Nanobody variants against a methyltransferase DNA binding domain

The target is a methylated-DNA-[protein]-cysteine S-methyltransferase DNA binding domain-containing protein from candidate phyla bacteria.

Target sequence: MPKLKDQVITIVSWIPRGTVVSYGQVALIAGMPRAARQVGWLLGHMAESVNVPWWRVINNSGRISIKNSDFTLLDQKVRLENEGIKVSNDCTLNIEKYRFRPNKSFYKRFQLPTTYITYLITRYQL

Starting nanobody, numbered sequentially along the chain: QVQLQESGGGLVQAGGSLRLSCAASGRTLDNLSVGWYRQAPGKEREFVATIISEDGTLRADSVKGRFTISRDNAKNTVYLQMNSLKPEDTAVYYCAANEYLRPGASFSDERAYDYWGQGTQVTVSS

In silico complex, binder last:
């Protein structure tokens, strides 16, 4: 849990403005491919002292989905629209149009094994 | 190789403000996470704040609401804006940086940082 939290903070901080990733994509980059639900929970429960662009993380279907007591789907929609991302009235977007697809040097920031990075790029086209 | 130089320390009355600067040479800051630590006489060095990227920051609870960390890539400099200073903020302030998140490390853990400045003294009088 503490290790995943720090990796989520770092990964999400580096998602470029005007792009999005899925919760599963964050989990894959963190080296924990089955942790997408935990990523969603962490993003919904971050301390006030942590300031990251949480709104750039969505469901892989393209549905915006952050849920916590402090933010609504409208809050997430507005933040994405301020970055030039078109979000439909039903709170969906074309995720493949805006998906951040990192290069190999990005993945090396997280000190992942080279074979795993190759696996991510080839298997998941990420 | 990164070299870090702090500046902006000095004597200030309680309630006052100071802005610390951390200038980097040898490499641009846009690929580095940069943080601030402080050490009061007779105490262990403690985490103050870090800027992970343009969009990601983390602060210690003891300084939230009072200190703001920011980065100016054109000047290759990170700033720590310190407001509402208290006598207990008196310490030597150190700038630190890293290129990569190490496995098992967090940005509040001083072992995460590869490069350190020499420190600048901040003294807050009552």

Every structure and every effect on binding described here is predicted by computation, not measured.

I52M: keep or toss, binding-wise? Toss; predicted binding worsens sharply. Ile52, in the binder's CDR2, rests against Thr10, Ser13 and Trp14 on a target helix. With methionine there, the nanobody has no reliably modelled position on the target. Both side chains are hydrophobic, so the likely difference is shape, with the compact, branched isoleucine fitting where a longer, flexible chain does not.

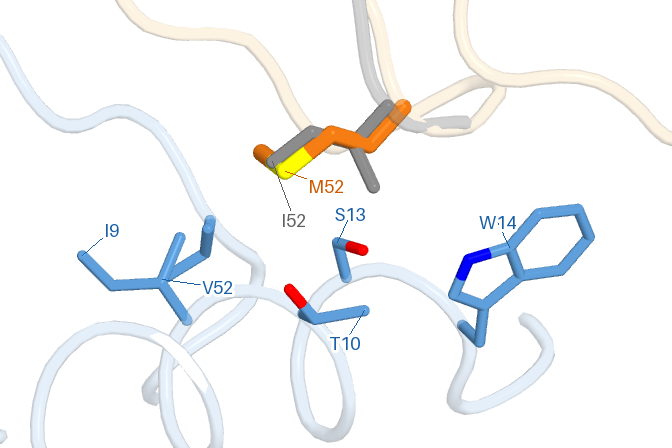
I52M beside target Thr10, Ser13 and Trp14, with the old side chain gray, the new one orange and target residues blue. Each close-up shows one of several predicted models, with close polar atoms joined by dashes; some don't hold up in repeat predictions, and the text doesn't count them.

Is the A105K variant's predicted binding stronger or weaker? Neither; about equal. Ala105 in CDR3 only grazes target Asp6, and lysine does the same, without forming a salt bridge. The neighbouring binder residue Ser106 gains a hydrogen bond to Asp6, to no evident benefit. The starting design remains the incumbent, the best so far.

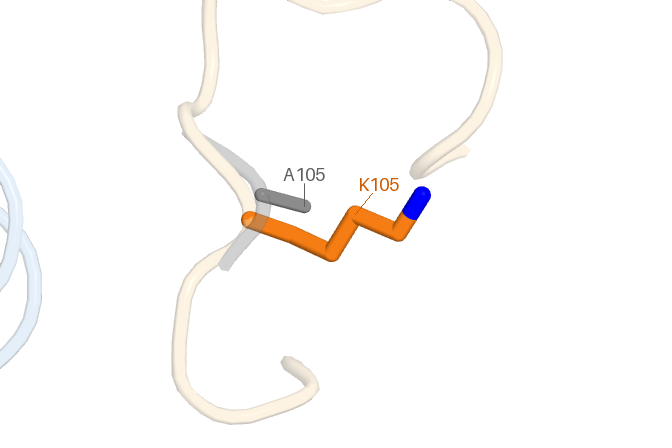
A105K, with no target residue near enough to be drawn.

What is your best estimate: does N31D strengthen, weaken or preserve binding? It weakens it, by this prediction. Asn31 in CDR1 hydrogen bonds to target Arg109. Aspartate might seem a natural partner for arginine, yet the variant yields no trustworthy complex, so there are no new contacts to explain the loss.

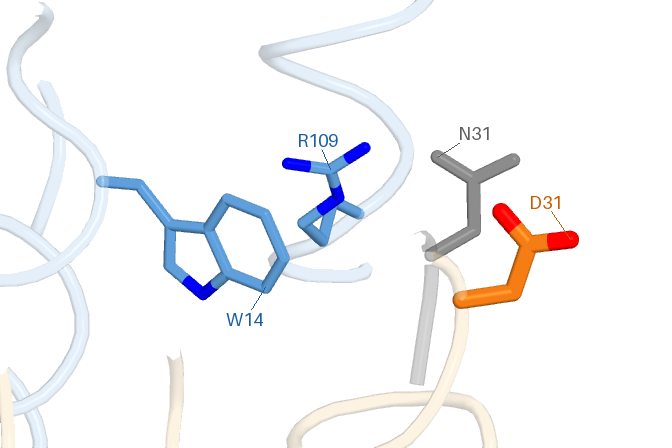
N31D with target Trp14 and Arg109.

Would you expect T57Y to help this binder engage the target? Yes, it is predicted to help. Thr57 in CDR2 makes a backbone-to-backbone hydrogen bond with Asn51 in a target loop. Tyrosine retains that bond and also lies against Asn51, probably because its broad ring covers more surface. Elsewhere, binder Asp55 gains a salt bridge to target Arg17, and binder Lys64 meets target Ser49. This variant becomes the incumbent.

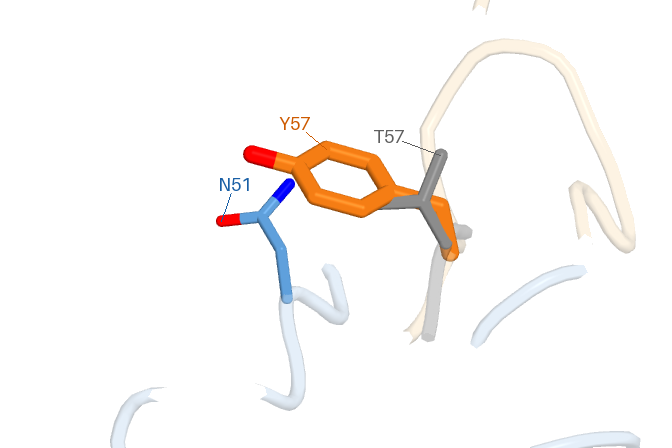
T57Y with target Asn51.

Y100W: keep or toss, as far as binding goes? Either; computed binding is essentially unaffected. In the incumbent, Tyr100 of CDR3 touches target Lys108, Arg109 and Gln111. Tryptophan holds on to only the last two. The larger ring seems to add nothing, and tyrosine stays.

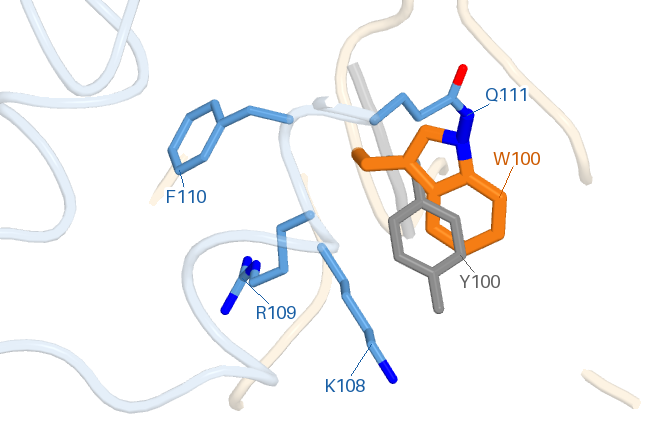
Y100W with target Lys108, Arg109, Phe110 and Gln111.

Which word fits the N31Y variant's predicted binding, stronger or weaker? Stronger. Binder Asn31 now only brushes target Trp14 and Arg109, and tyrosine only brushes Arg109, so the side chain's own contacts do not explain the gain. Binder Asp30 acquires a backbone hydrogen bond to Arg109, which may mean that CDR1 sits more favorably. Although the links from binder Asp55 to target Arg17 and from binder Lys64 to target Ser49 disappear, N31Y joins T57Y in the incumbent.

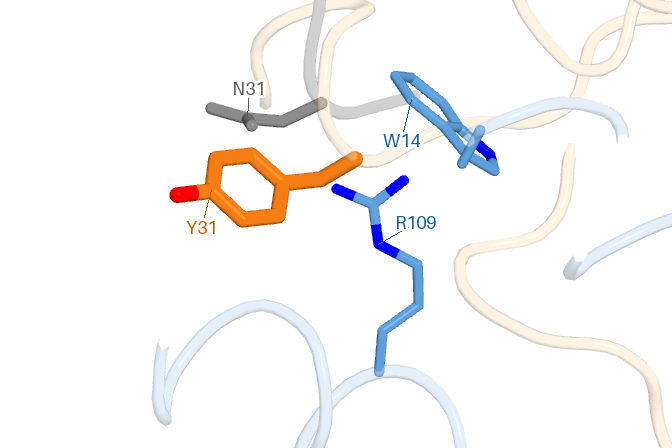
N31Y with target Trp14 and Arg109.

Could you estimate whether I52S strengthens, weakens or preserves binding? It weakens it greatly, by this computed estimate. Isoleucine's contacts with target Thr10, Ser13 and Trp14 give way to a complex too uncertain to interpret. Small, polar serine presumably cannot supply the nonpolar bulk that this face of the helix needs.

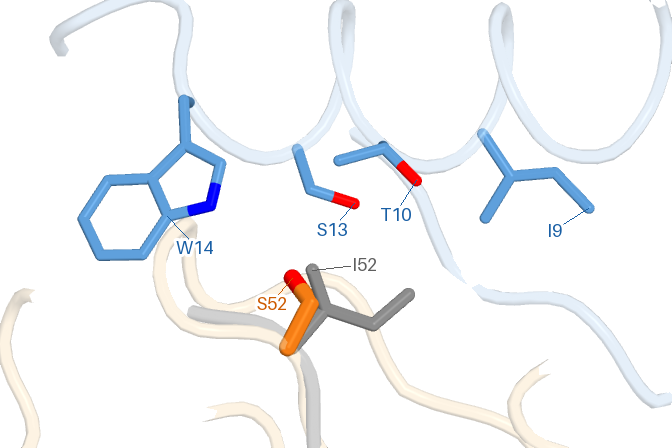
I52S laid onto the earlier design's pose, with target Ile9, Thr10, Ser13 and Trp14.

Should Y57G help the binder engage the target? No, it is predicted to hinder engagement severely. Tyr57 offers target Asn51 both a backbone bond and a ring to lean on, whereas the glycine variant finds no dependable placement. Glycine could still make the bond in principle, but it removes the side chain and may leave the backbone too loose.

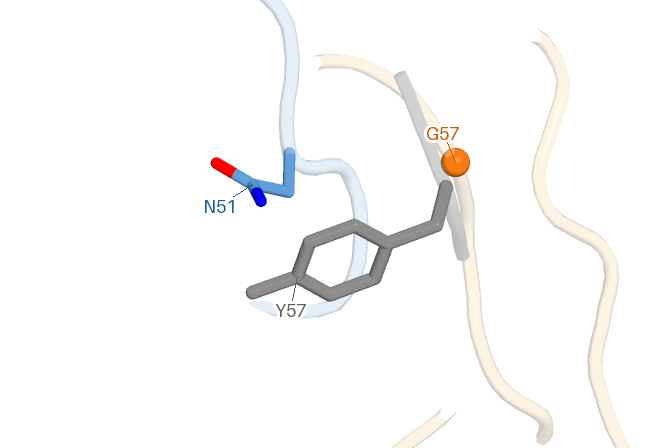
Y57G with target Asn51.

For binding, is I52T one to keep or to toss? Toss; modelled binding is far worse. Binder Ile52 covers target Thr10, Ser13 and Trp14, and with threonine no convincing arrangement emerges. Threonine is branched like isoleucine but is smaller and polar. Taken with methionine and serine, it suggests that this site needs the size, shape and nonpolar character of isoleucine together.

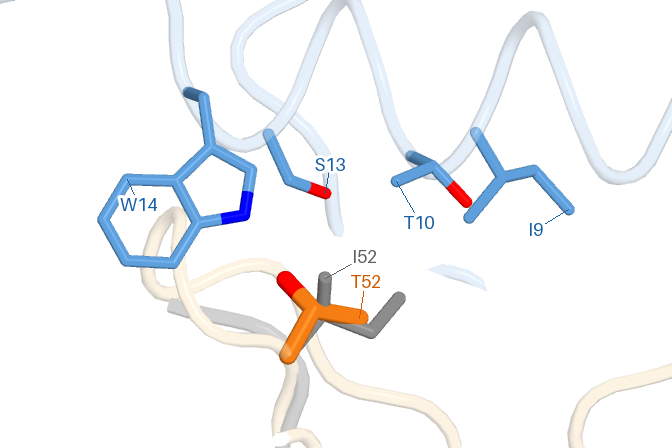
I52T laid onto the earlier design's pose, with target Ile9, Thr10, Ser13 and Trp14.

Does R102K make predicted binding stronger or weaker? Neither; it is about level. At this CDR3 position, neither arginine nor lysine keeps a lasting hold on the target. Elsewhere, binder Ile52 and Arg59 gain backbone hydrogen bonds and Asp55 regains target Arg17, while binder Ser53 slips off target Trp14. These shifts bring no net advantage, and the incumbent keeps Arg102.

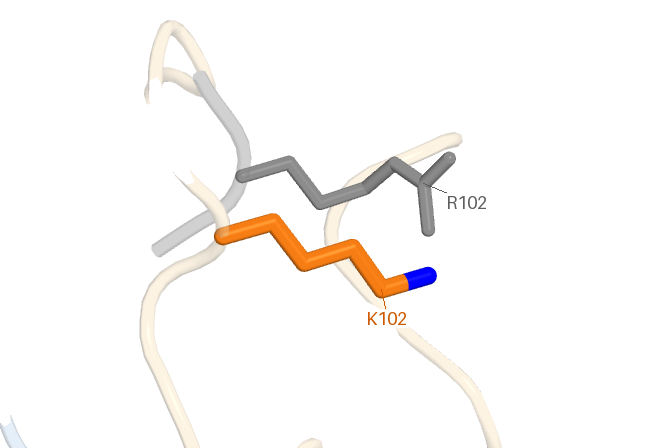
R102K, with no target residue near enough to be drawn.

By your estimate, does L58F/R59Q strengthen, weaken or preserve binding? It weakens it, according to the prediction. In CDR2, Leu58 touches target Val50, and phenylalanine reaches Ile9 too. Gln59 retains arginine's backbone pairing with target Ser49 and adds further contact there. Despite these and other gains, binder Asp30 loses its bond to target Arg109, and binder Ser53 no longer nestles against target Ser13 and Trp14. The local gains may come at the expense of the overall fit, though neither change can be blamed alone.

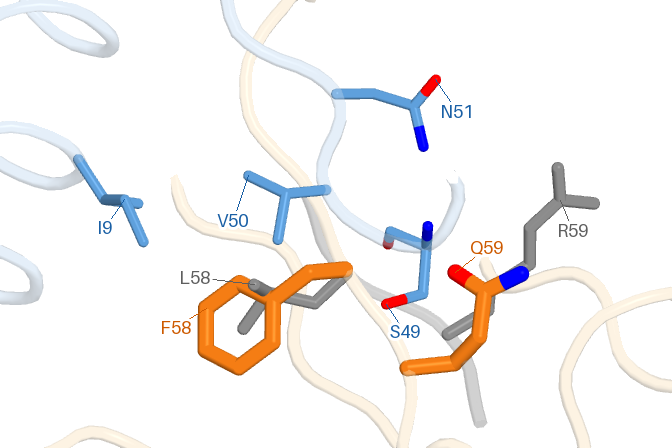
L58F/R59Q with target Ile9, Ser49, Val50 and Asn51.

Would you expect Y57D to aid engagement? No, it is predicted to get in the way. Aspartate preserves the backbone bond to target Asn51 but trades the ring's packing for another hydrogen bond. Since threonine and glycine also fare worse than tyrosine, broad surface contact appears to matter more here than an extra polar bond.

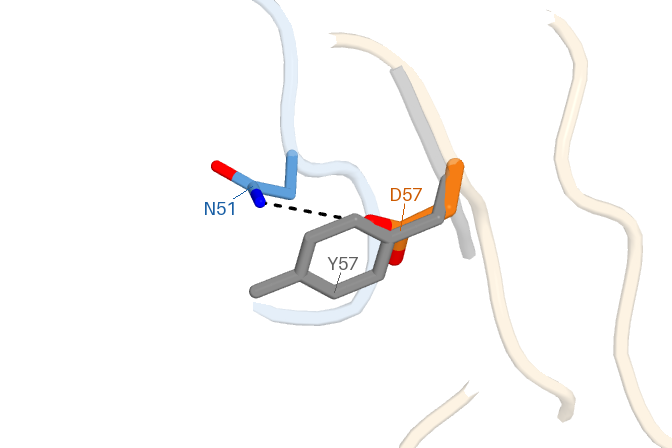
Y57D with target Asn51.

L101Y: keep or toss, binding-wise? Keep; predicted binding improves. In the incumbent, Leu101 of CDR3 rests only on target Asp6. Tyrosine reaches Asp6, Gln7, Thr10 and Phe110, with backbone hydrogen bonds to Arg109 and Gln111. Its ring plausibly helps by spanning two helical stretches of the target. Binder Tyr31 and Glu99 also gain backbone bonds to target Arg109, and the salt bridge from binder Asp55 to target Arg17 returns. The incumbent now includes L101Y.

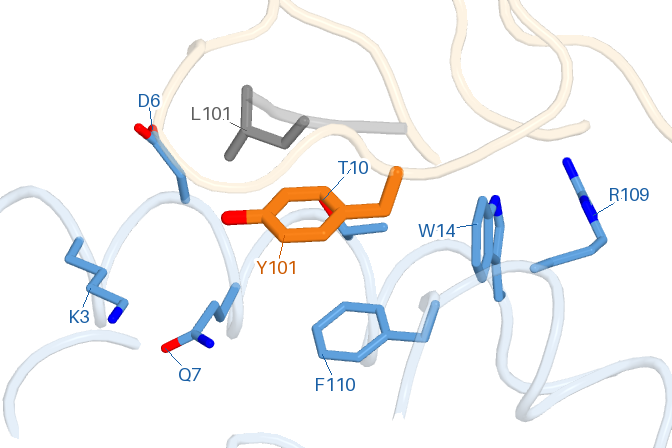
L101Y with target residues including Asp6, Gln7, Thr10, Arg109 and Phe110.

Stronger or weaker: which describes the S53Q variant's modelled binding? Weaker, by a wide margin. Ser53 in CDR2 sits against target Ser13 and hydrogen bonds to its backbone. With glutamine, the binder cannot be placed with confidence. So close an approach probably leaves no room for a longer side chain, even a polar one.

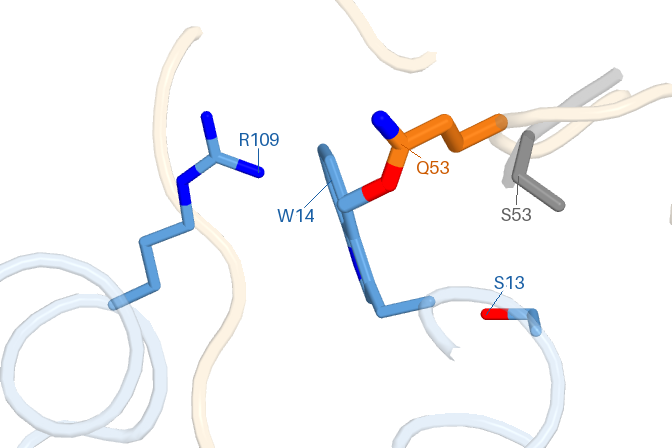
S53Q with target Ser13, Trp14 and Arg109.

Could you give your best estimate of whether L32N/A105L strengthens, weakens or preserves binding? It strengthens it, by this prediction. Leu32 in CDR1 skims target Arg109, while asparagine makes no consistent contact. Binder Ala105 has no consistent contact in the incumbent, while leucine just reaches target Asp6. Elsewhere, binder Tyr31 settles against target Arg109 and binder Tyr101 against target Trp14, but Arg109 loses its backbone bonds from Tyr31 and Glu99 and its contact with binder Tyr100. The benefit may be indirect; the contacts do not clearly account for it, and neither change earns the credit alone. Both are carried forward.

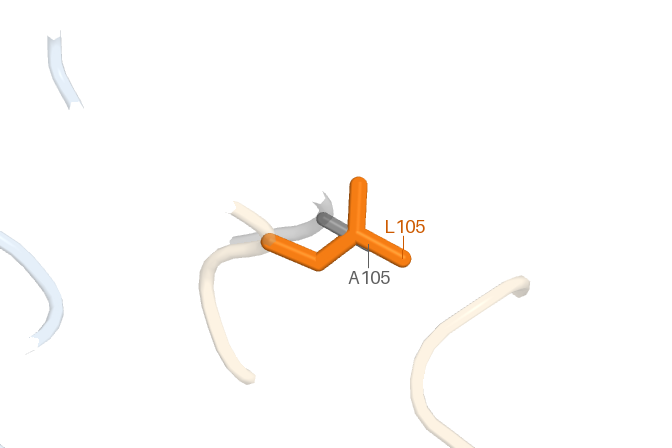
The A105L change, with no target residue near enough to be drawn.

The best design overall carries N31Y/L32N/T57Y/L101Y/A105L. It is predicted to bind far better than the start, and its interface is modelled with confidence.

Final sequence: QVQLQESGGGLVQAGGSLRLSCAASGRTLDYNSVGWYRQAPGKEREFVATIISEDGYLRADSVKGRFTISRDNAKNTVYLQMNSLKPEDTAVYYCAANEYYRPGLSFSDERAYDYWGQGTQVTVSS

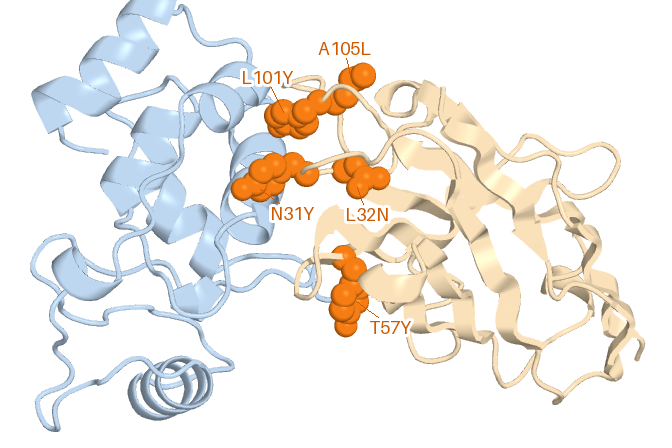
The whole final complex, with the target pale blue, the binder pale orange and side chains that differ from the start as orange spheres.

The predictions favor a binder that fits closely against the target helix bearing Thr10, Ser13 and Trp14. That calls for branched, nonpolar isoleucine at binder position 52 and small, hydrogen-bonding serine at 53. They also favor tyrosine at three positions: 101 against target Thr10, Trp14 and Phe110, 31 against target Trp14, Phe106 and Arg109, and 57 against target Asn51. In the final model, the backbones of binder Tyr57 and Arg59 pair with the target loop at Asn51 and Ser49. Binder Glu54 and Asp55 form salt bridges with target Arg17, Asp55 also reaches Arg56 despite lying near the like-charged Glu83, and binder Lys64 pairs with target Glu48.

The same predictions argue against flexible or polar replacements at binder position 52, a longer side chain at 53, glycine or aspartate at 57, aspartate at 31, and the L58F/R59Q pair. The single changes tried at 100, 102 and 105 make little difference. Above all, they favor preserving the close fit of CDR2 while adding aromatic surface around it.